# Interface substitutions in a nanobody designed against a molluscan U2A'/phosphoprotein 32 family protein

The starting design is a 124-residue nanobody that sits on a largely loop-built surface of a molluscan U2A'/phosphoprotein 32 family A C-terminal domain-containing protein. All structures and outcomes described here are computed predictions, and real binding may differ.

Target sequence: MALTEAKSGARARWSLAYSNLAGPPVELTRKYGNIIEELDMSNNRVSDLRFLADFPKLNTLVVDHNAIHSHVKIPYMPGLHTIWLNHNSVKNLGIFLETLSKNCPNLRYLSLMNNEAAPSYFNGGTLQQYTEFRYLVISSLSKLEYLDFQPVTQQERREAEKAYSIKVKKKTSKGSIKKSSTENLS

Starting design: EVQLVESGGGLVKPGGSLRLSCAASGFTFSTYIMAWFRQAPGKEREFVSAINWDGNTGYADSVKGRFTISRDNAKNSLYLQMNSLRAEDTAVYYCAAIPEDRGGFFSPRSVLYWGQGTLVTVSS

The two are predicted to dock like this:
């Protein structure tokens, strides 16, 4: 599979989609890693994201249709604003969000559609469970603007803070502070 | 140019079976979520079943265990096997195509392309 370059003078955006890759080729990384801002690796065999450390200017990552699991390792990427992770293997949302919030603190756009962790008609989920999923993600990612191609509304952020706020827990010594994502919406 | 053409509807007695088909053309069938919706007289159109591009399926609670959705991407065809039919299954059944970016919970407003419908009547 030949590498697809952007237009002359615009080598910041690359697509390696449908290339049976476990990660970007070493030559691409060596030659362009310091300038790539957008990387599309959709429909590959990616299960490890540690290669992102070689892309310091990356702001947009597309890894739809890969093999990314809940325990994926991600280096610290404060400039990464957009991650599409549709159709991967994220099951344990809590473990995944801990990693993501620590390493991608400025994330604005996230999509997790068609992962086991995202409730849907296809995995026996309910709309109530999806609402709980959205609140947990929103509470974990303070700068998130879109989740699953739907805007994060001001109302949703307020509801997420009520359900999962650490600040509310610190400010009050009242009993019955909700602690678990699975217990807050019943 | 886009066409979804349902067939296989008809009159059947309670407890009977029917198999619906939907022939698709004019779009890349294999990349869409394909679904069946139905509309009973005086009711709003409601979700019945869906199957995504990978073959994962979902069902409304009212049809689980009785209906089976399947697809054949080589033939651009969607199917619904309906067993143990009940009077409340009487409706016009619609084939629907849903883009993948509409999420895993969808309503009639999520549908990009509709078929014309095929009538299923379950009656003594």
């Amino acid at each position: 599979m030949a590498l697809t370059e952007a237009k002359s003078g615009a080598r910041a955006r690359w697509s390696l989609a449908y290339s049976n890759l476990a990660g970007p080729p070493v030559e691409l990384t060596r030659k362009y890693g310091n300038i790539i801002e957008e990387l599309d690796m959709s429909n590959n065999r990616v299960s490890d994201l540690r290669f992102l450390a070689d892309f310091p200017k990356l702001n947009t990552l597309v890894v739809d249709h890969n093999a990314i699991h809940s325990h994926v390792k991600i280096p610290y990427m404060p400039g990464l604003h957009t991650i599409w992770l549709n159709h991967n293997s994220v099951k344990n949302l809590g473990i995944f969000l801990e990693t993501l919030s620590k390493n991608c603190p400025n994330l604005r756009y996230l999509s997790l559609m068609n992962n086991e962790a995202a409730p849907s008609y296809f995995n026996g989920g309910t709309l109530q469970q999806y609402t709980e999923f959205r609140y947990l993600v929103i509470s974990s990612l303070s700068k998130l603007e879109y989740l699953d191609f739907q805007p994060v509304t001001q109302q949703e952020r307020r509801e997420a803070e009520k359900a999962y706020s650490i600040k509310v827990k610190k400010k009050t010594s009242k009993g019955s502070i909700k602690k678990s994502s699975t217990e807050n919406l019943s | 140019e886009v066409q979804l053409v349902e067939s296989g509807g008809g009159l059947v007695k309670p407890g009977g079976s029917l198999r619906l088909s939907c022939a698709a053309s004019g779009f890349t069938f294999s990349t869409y979520i394909m679904a069946w919706f139905r509309q009973a007289p005086g009711k709003e159109r409601e979700f019945v079943s869906a199957i995504n591009w990978d073959g994962n399926t979902g069902y409304a609670d009212s049809v689980k265990g009785r209906f089976t959705i399947s697809r054949d991407n080589a033939k651009n065809s969607l199917y619904l096997q309906m067993n143990s039919l009940r009077a409340e299954d009487t409706a016009v059944y619609y084939c629907a195509a849903i883009p993948e970016d509409r999420g895993g919970f969808f309503s009639p407003r999520s549908v990009l392309y509709w078929g014309q419908g095929t009538l299923v009547t379950v009656s003594s």

Residues are numbered sequentially along each chain, without an antibody numbering scheme. In the binder's CDR3, Phe105 nestles among target Pro119, Ser120, Tyr121, Gly125, Thr126, Leu127 and Tyr130. Beside it, Phe106 rests on target Tyr121 and Phe122, Gly104 forms a backbone-to-backbone hydrogen bond with Tyr121, and Asp101 lies against target Phe149.

Target Phe122 also meets Ile33 of CDR1 and Ala50, Asn52 and Asn56 of CDR2. The binder's framework residue Phe47 contacts target Tyr121, and Trp53 of CDR2 leans on target His87. Each design below is made from, and compared with, the best so far, called the working design.

## 1. F105Y+F106W

In the F105Y+F106W variant, the binder's predicted hold on the target is far weaker. Both CDR3 rings, which originally meet the target loop around Tyr121, become larger, and the variant cannot be placed with confidence. Crowding is a possible cause, although the two substitutions cannot be judged separately. The starting design remains the working design.

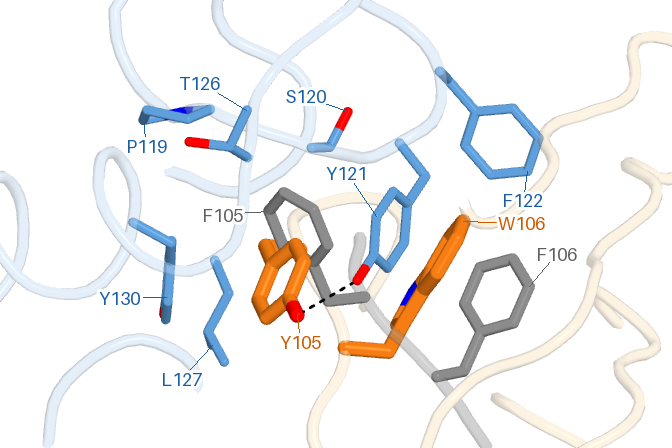
F105Y+F106W near target Tyr121, Phe122 and Tyr130, with old side chains in gray, new ones in orange and target residues in blue. Dashes in these pictures mark polar contacts in a single prediction; the text counts only contacts that most of the models share.

## 2. D101G

By the model's reckoning, the D101G variant is a weaker binder than the working design. Glycine removes the CDR3 side chain that lies against target Phe149, and no reliable pose emerges. Either the lost contact or a more flexible loop could be responsible. Asp101 is retained.

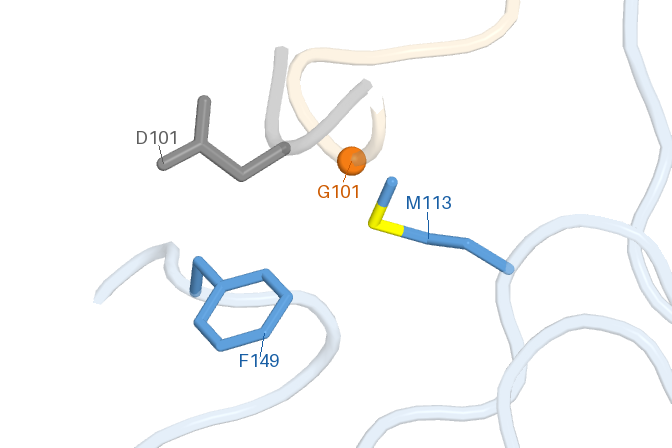
D101G laid onto the working design's pose, beside target Met113 and Phe149.

## 3. F106L

With F106L in place, the binder is expected to bind the target less well. Leucine is still hydrophobic, but it lacks the flat ring that Phe106 presents to target Tyr121 and Phe122. The new contacts are uncertain, though the result suggests that hydrophobicity alone is insufficient here. The substitution is dropped.

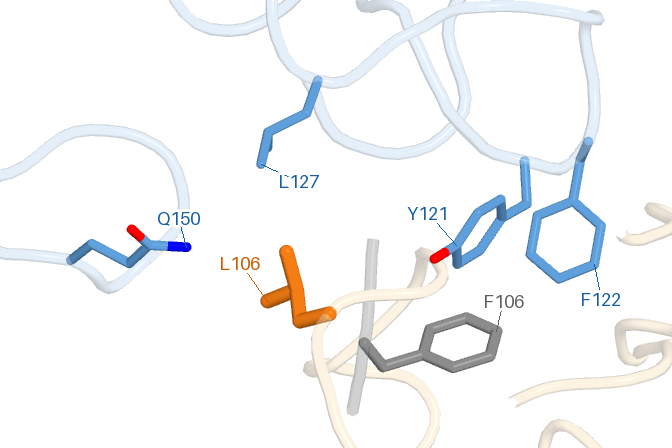
F106L superimposed on the working design's pose, with target Tyr121, Phe122, Leu127 and Gln150.

## 4. N52F+F106Y

The modelled hold of the N52F+F106Y variant is much weaker. Both original residues touch target Phe122, one from CDR2 and the other from CDR3. An added ring and an added hydroxyl may overfill the space around it, but no dependable pose is available to show this. Neither substitution is kept.

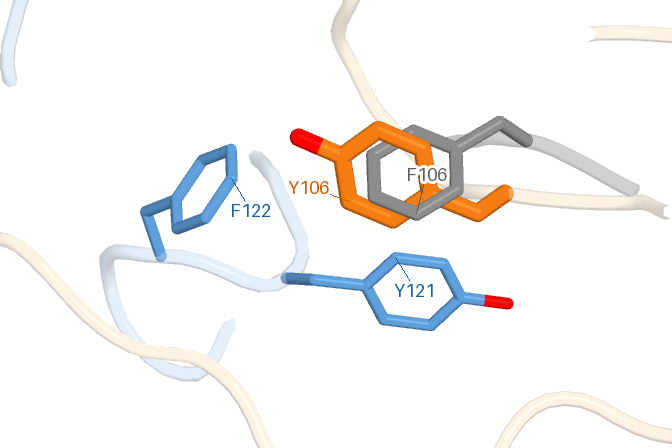
F106Y laid onto the working design's pose, next to target Tyr121 and Phe122.

## 5. D101G+G104F+F105Y

The model rates D101G+G104F+F105Y a far weaker binder than the working design, and it is set aside. D101G is already unfavorable alone. G104F adds bulk where the binder's backbone bonds to target Tyr121, and F105Y adds a hydroxyl to a closely surrounded ring. Any of these could contribute, and the variant's placement is unresolved.

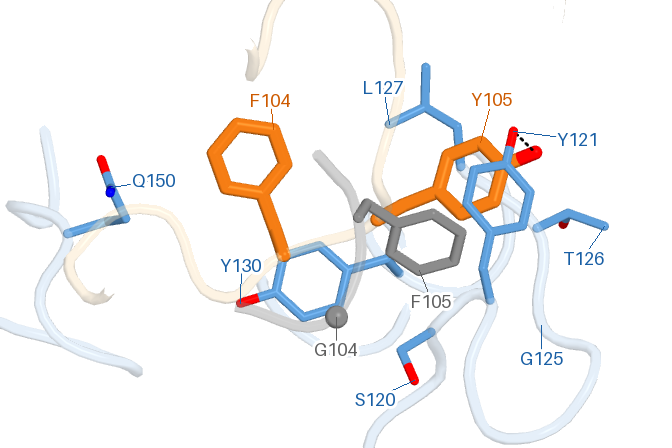
F105Y and G104F among target residues including Ser120, Tyr121, Leu127 and Tyr130.

## 6. F105H

With F105H in place, predicted binding is far worse. The original phenylalanine occupies a pocket between the target's Pro119 to Tyr121 loop segment and its helical Leu127 and Tyr130. Histidine yields no convincing pose, perhaps because its smaller, more polar ring suits that pocket poorly. Phe105 stays.

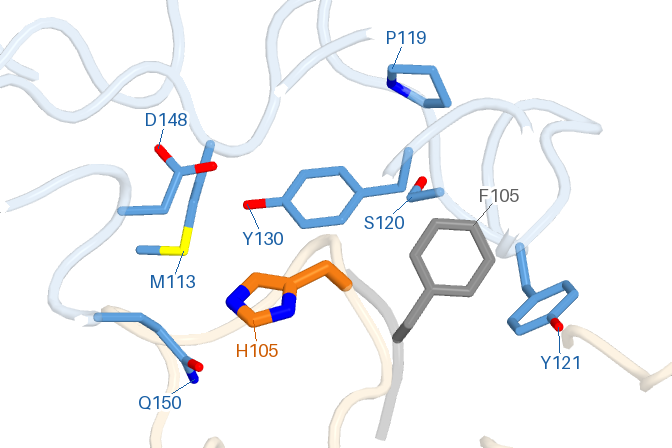
F105H with target residues including Pro119, Ser120, Tyr121 and Tyr130.

## 7. F105L

In the F105L variant, the computed hold on the target is far weaker, so the working design is unchanged. Leucine offers the same pocket a nonpolar but branched side chain, and its contacts cannot be assigned. Together with the histidine result, this suggests that the pocket needs both the shape and the nonpolar surface of a phenyl ring.

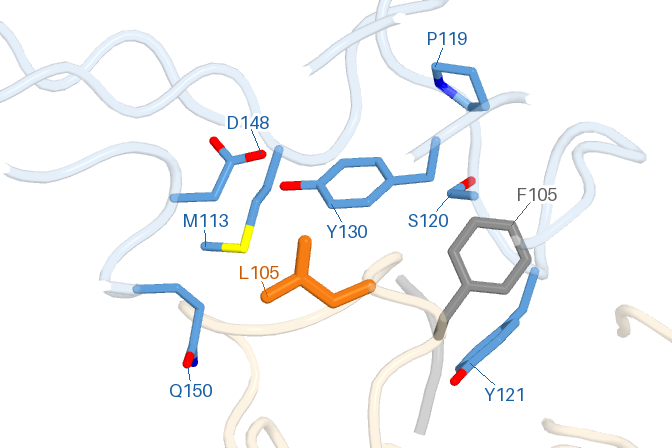
F105L with target residues including Met113, Pro119, Tyr121 and Tyr130.

## 8. T57W+F105V+F106I

By the model's estimate, T57W+F105V+F106I binds far more weakly than the working design. Binder Thr57, which only grazes target Tyr121 and Phe122, becomes bulky, while both CDR3 phenylalanines give way to smaller, branched residues. No trustworthy pose results. Loss of the rings is a likely cause, given the single substitutions at those positions, and the design is discarded.

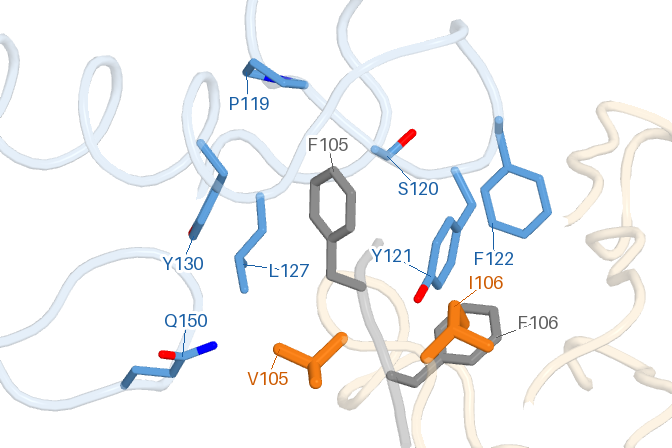
F105V and F106I overlaid on the working design's pose, near target Tyr121, Phe122 and Tyr130.

## 9. A50G+D54E

With A50G+D54E in CDR2, the binder is predicted to bind worse. Without the alanine methyl group, position 50 only brushes target Phe122. Asp54 has a marginal contact with target His87, whereas the longer Glu54 finds no steady partner. Binder Asp101 also loses its packing on target Phe149, so several small losses may add up. The pair is not carried forward.

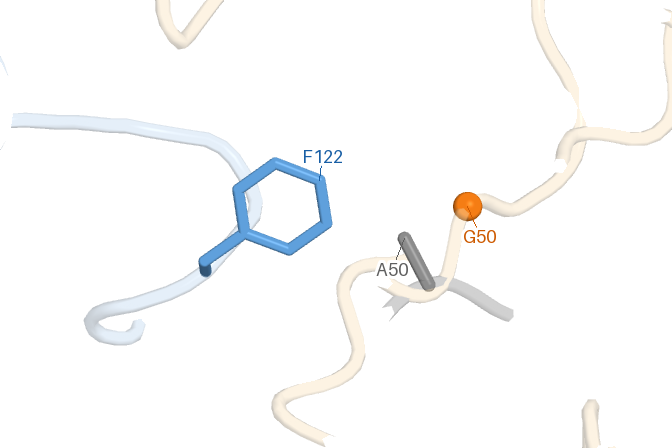
A50G beside target Phe122.

## 10. A50V+N52K

The A50V+N52K variant has a much weaker predicted grip and is also rejected. Two compact CDR2 residues that meet target Phe122 become larger, and one gains a positive charge. Crowding or the cost of burying lysine could explain the result, but the modelled complex is too uncertain to tell.

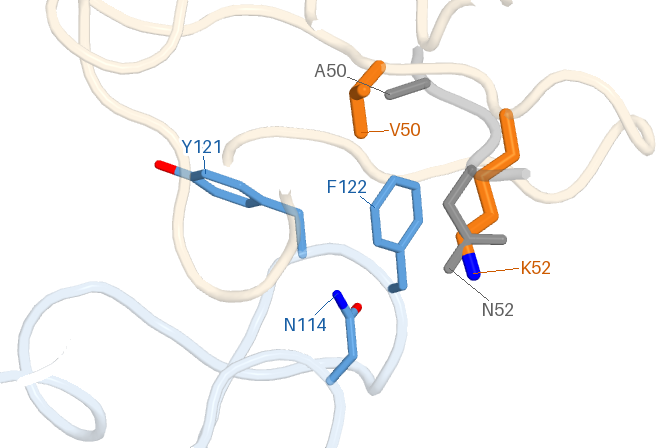
A50V+N52K near target Asn114, Tyr121 and Phe122.

## 11. N52G+F105Y+F106W

The model judges N52G+F105Y+F106W a far weaker binder than the working design, which stands. This variant repeats the enlarged rings of design 1 and removes the Asn52 side chain from beside target Phe122. It again lacks a credible pose, so any room that glycine frees appears not to compensate.

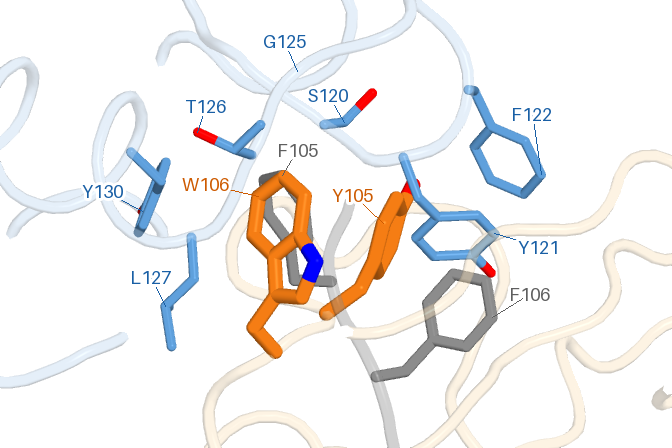
F105Y and F106W with target residues including Tyr121, Phe122, Thr126 and Leu127.

## 12. D54E+G104F+F105L

With D54E+G104F+F105L in place, expected binding is far worse, and none of these substitutions is adopted. They alter a faint contact with target His87, the residue bonded to target Tyr121 and the ring in the adjoining pocket, leaving the binder's position in doubt. F105L causes a large predicted loss alone, so little can be inferred about the other two.

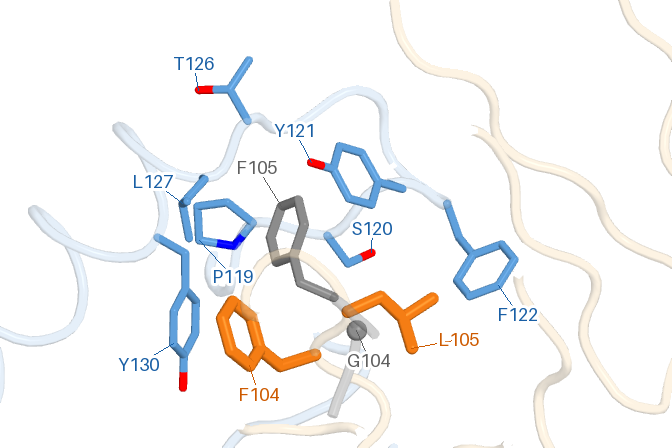
F105L and G104F near target Pro119, Ser120, Tyr121 and Tyr130.

## 13. W53T+D101Y+R102Y

In the W53T+D101Y+R102Y variant, the binder's predicted hold is stronger, and this becomes the working design. Tyr101 keeps the contact with target Phe149, where an aromatic ring may be a better partner than a carboxylate. Tyr102, like the arginine before it, only skims target Met113.

Where Trp53 leans on target His87, the smaller Thr53 lightly touches His65 and His87. Binder Glu100 now packs against His87 and hydrogen-bonds to it, possibly because the tryptophan's departure gives it access. Binder Ile33 loses its packing on target Phe122. The net gain cannot be assigned to any one substitution.

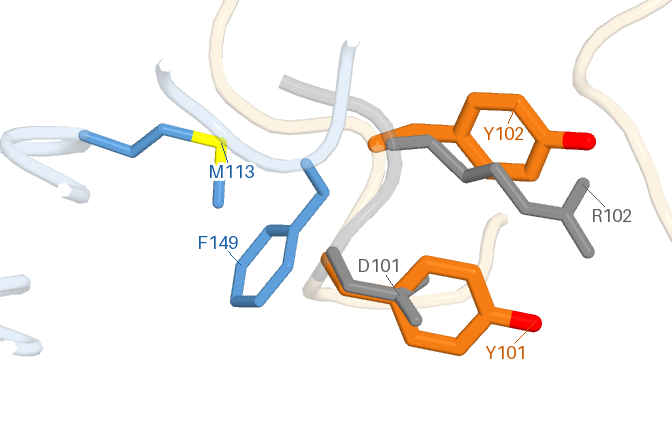
D101Y and R102Y beside target Met113 and Phe149.

## 14. Y101R+G104S

By the model's reckoning, Y101R+G104S is a stronger binder than the working design, and both substitutions are carried forward. Arg101 still lies against target Phe149, consistent with the ability of arginine's long chain and flat guanidinium group to rest on aromatic rings. Ser104 preserves the backbone hydrogen bond with target Tyr121 and adds contact with Ser120. Serine may also steady the loop, but its contribution is not isolated.

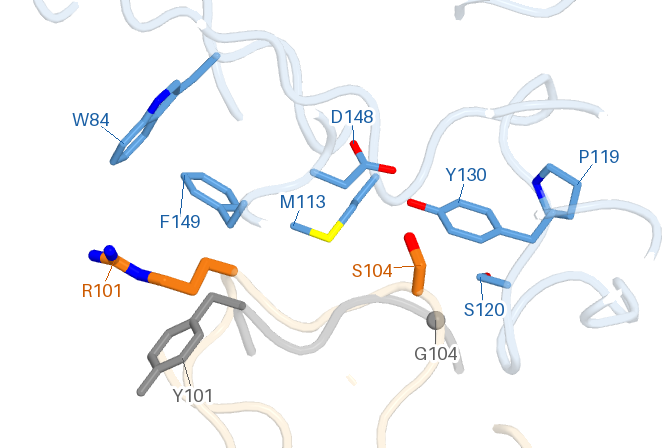
Y101R+G104S among target residues including Met113, Ser120, Tyr130 and Phe149.

## 15. N56S

With N56S in place, the binder is predicted to bind better, and the substitution is kept. The shorter CDR2 side chain barely reaches target Phe122, against which Asn56 had packed. A hydrogen bond between binder Asp54 and target His87, present in the preceding design, is also lost. These contacts do not explain the improvement.

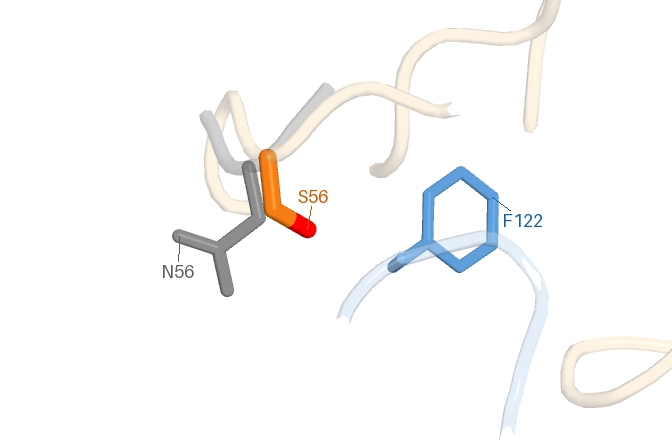
N56S beside target Phe122.

## The final design and the target's preferences

Design 15 ranks highest, carrying W53T+N56S+D101R+R102Y+G104S relative to the start. Its predicted binding is far better than that of the starting design, although the interface is modelled with only moderate confidence.

Final design: EVQLVESGGGLVKPGGSLRLSCAASGFTFSTYIMAWFRQAPGKEREFVSAINTDGSTGYADSVKGRFTISRDNAKNSLYLQMNSLRAEDTAVYYCAAIPERYGSFFSPRSVLYWGQGTLVTVSS

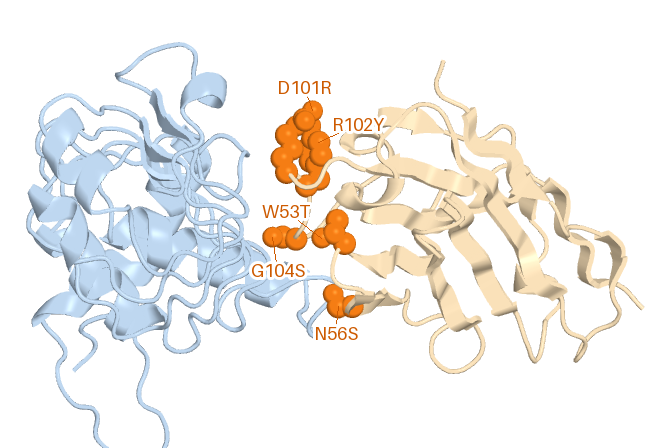
The final complex, with the target in pale blue, the binder in pale orange and side chains that differ from the start as orange spheres.

The predictions favor an interface built on binder Phe105 and Phe106. The first fills the pocket bounded by target Pro119, Tyr121, Leu127 and Tyr130, while the second covers Tyr121 and Phe122 and, in the final design, makes a backbone hydrogen bond to Tyr121. Histidine or leucine at 105 is strongly disfavored, and leucine at 106 is also unfavorable. Larger rings, tested only in combinations, appear solely in much poorer designs.

Around this core, binder Phe47 supports target Tyr121, and binder Ile33, Ala50 and Asn52 surround target Phe122, with Ile33 back in contact and Asn52 also hydrogen-bonding to target Asn114. Serine is preferred to asparagine at binder position 56. A small residue suits position 104, where the final serine keeps the backbone bond and touches target Tyr130. The better designs present tyrosine or arginine at 101 to target Phe149 and hydrogen-bond Glu100 to target His87, against which binder Asp54 also packs in the final model.

The predictions argue against replacing either CDR3 phenylalanine or placing glycine at 101. More tentatively, since the evidence comes from combined substitutions, they disfavor bulk at 104 and changes of size at 50 and 52.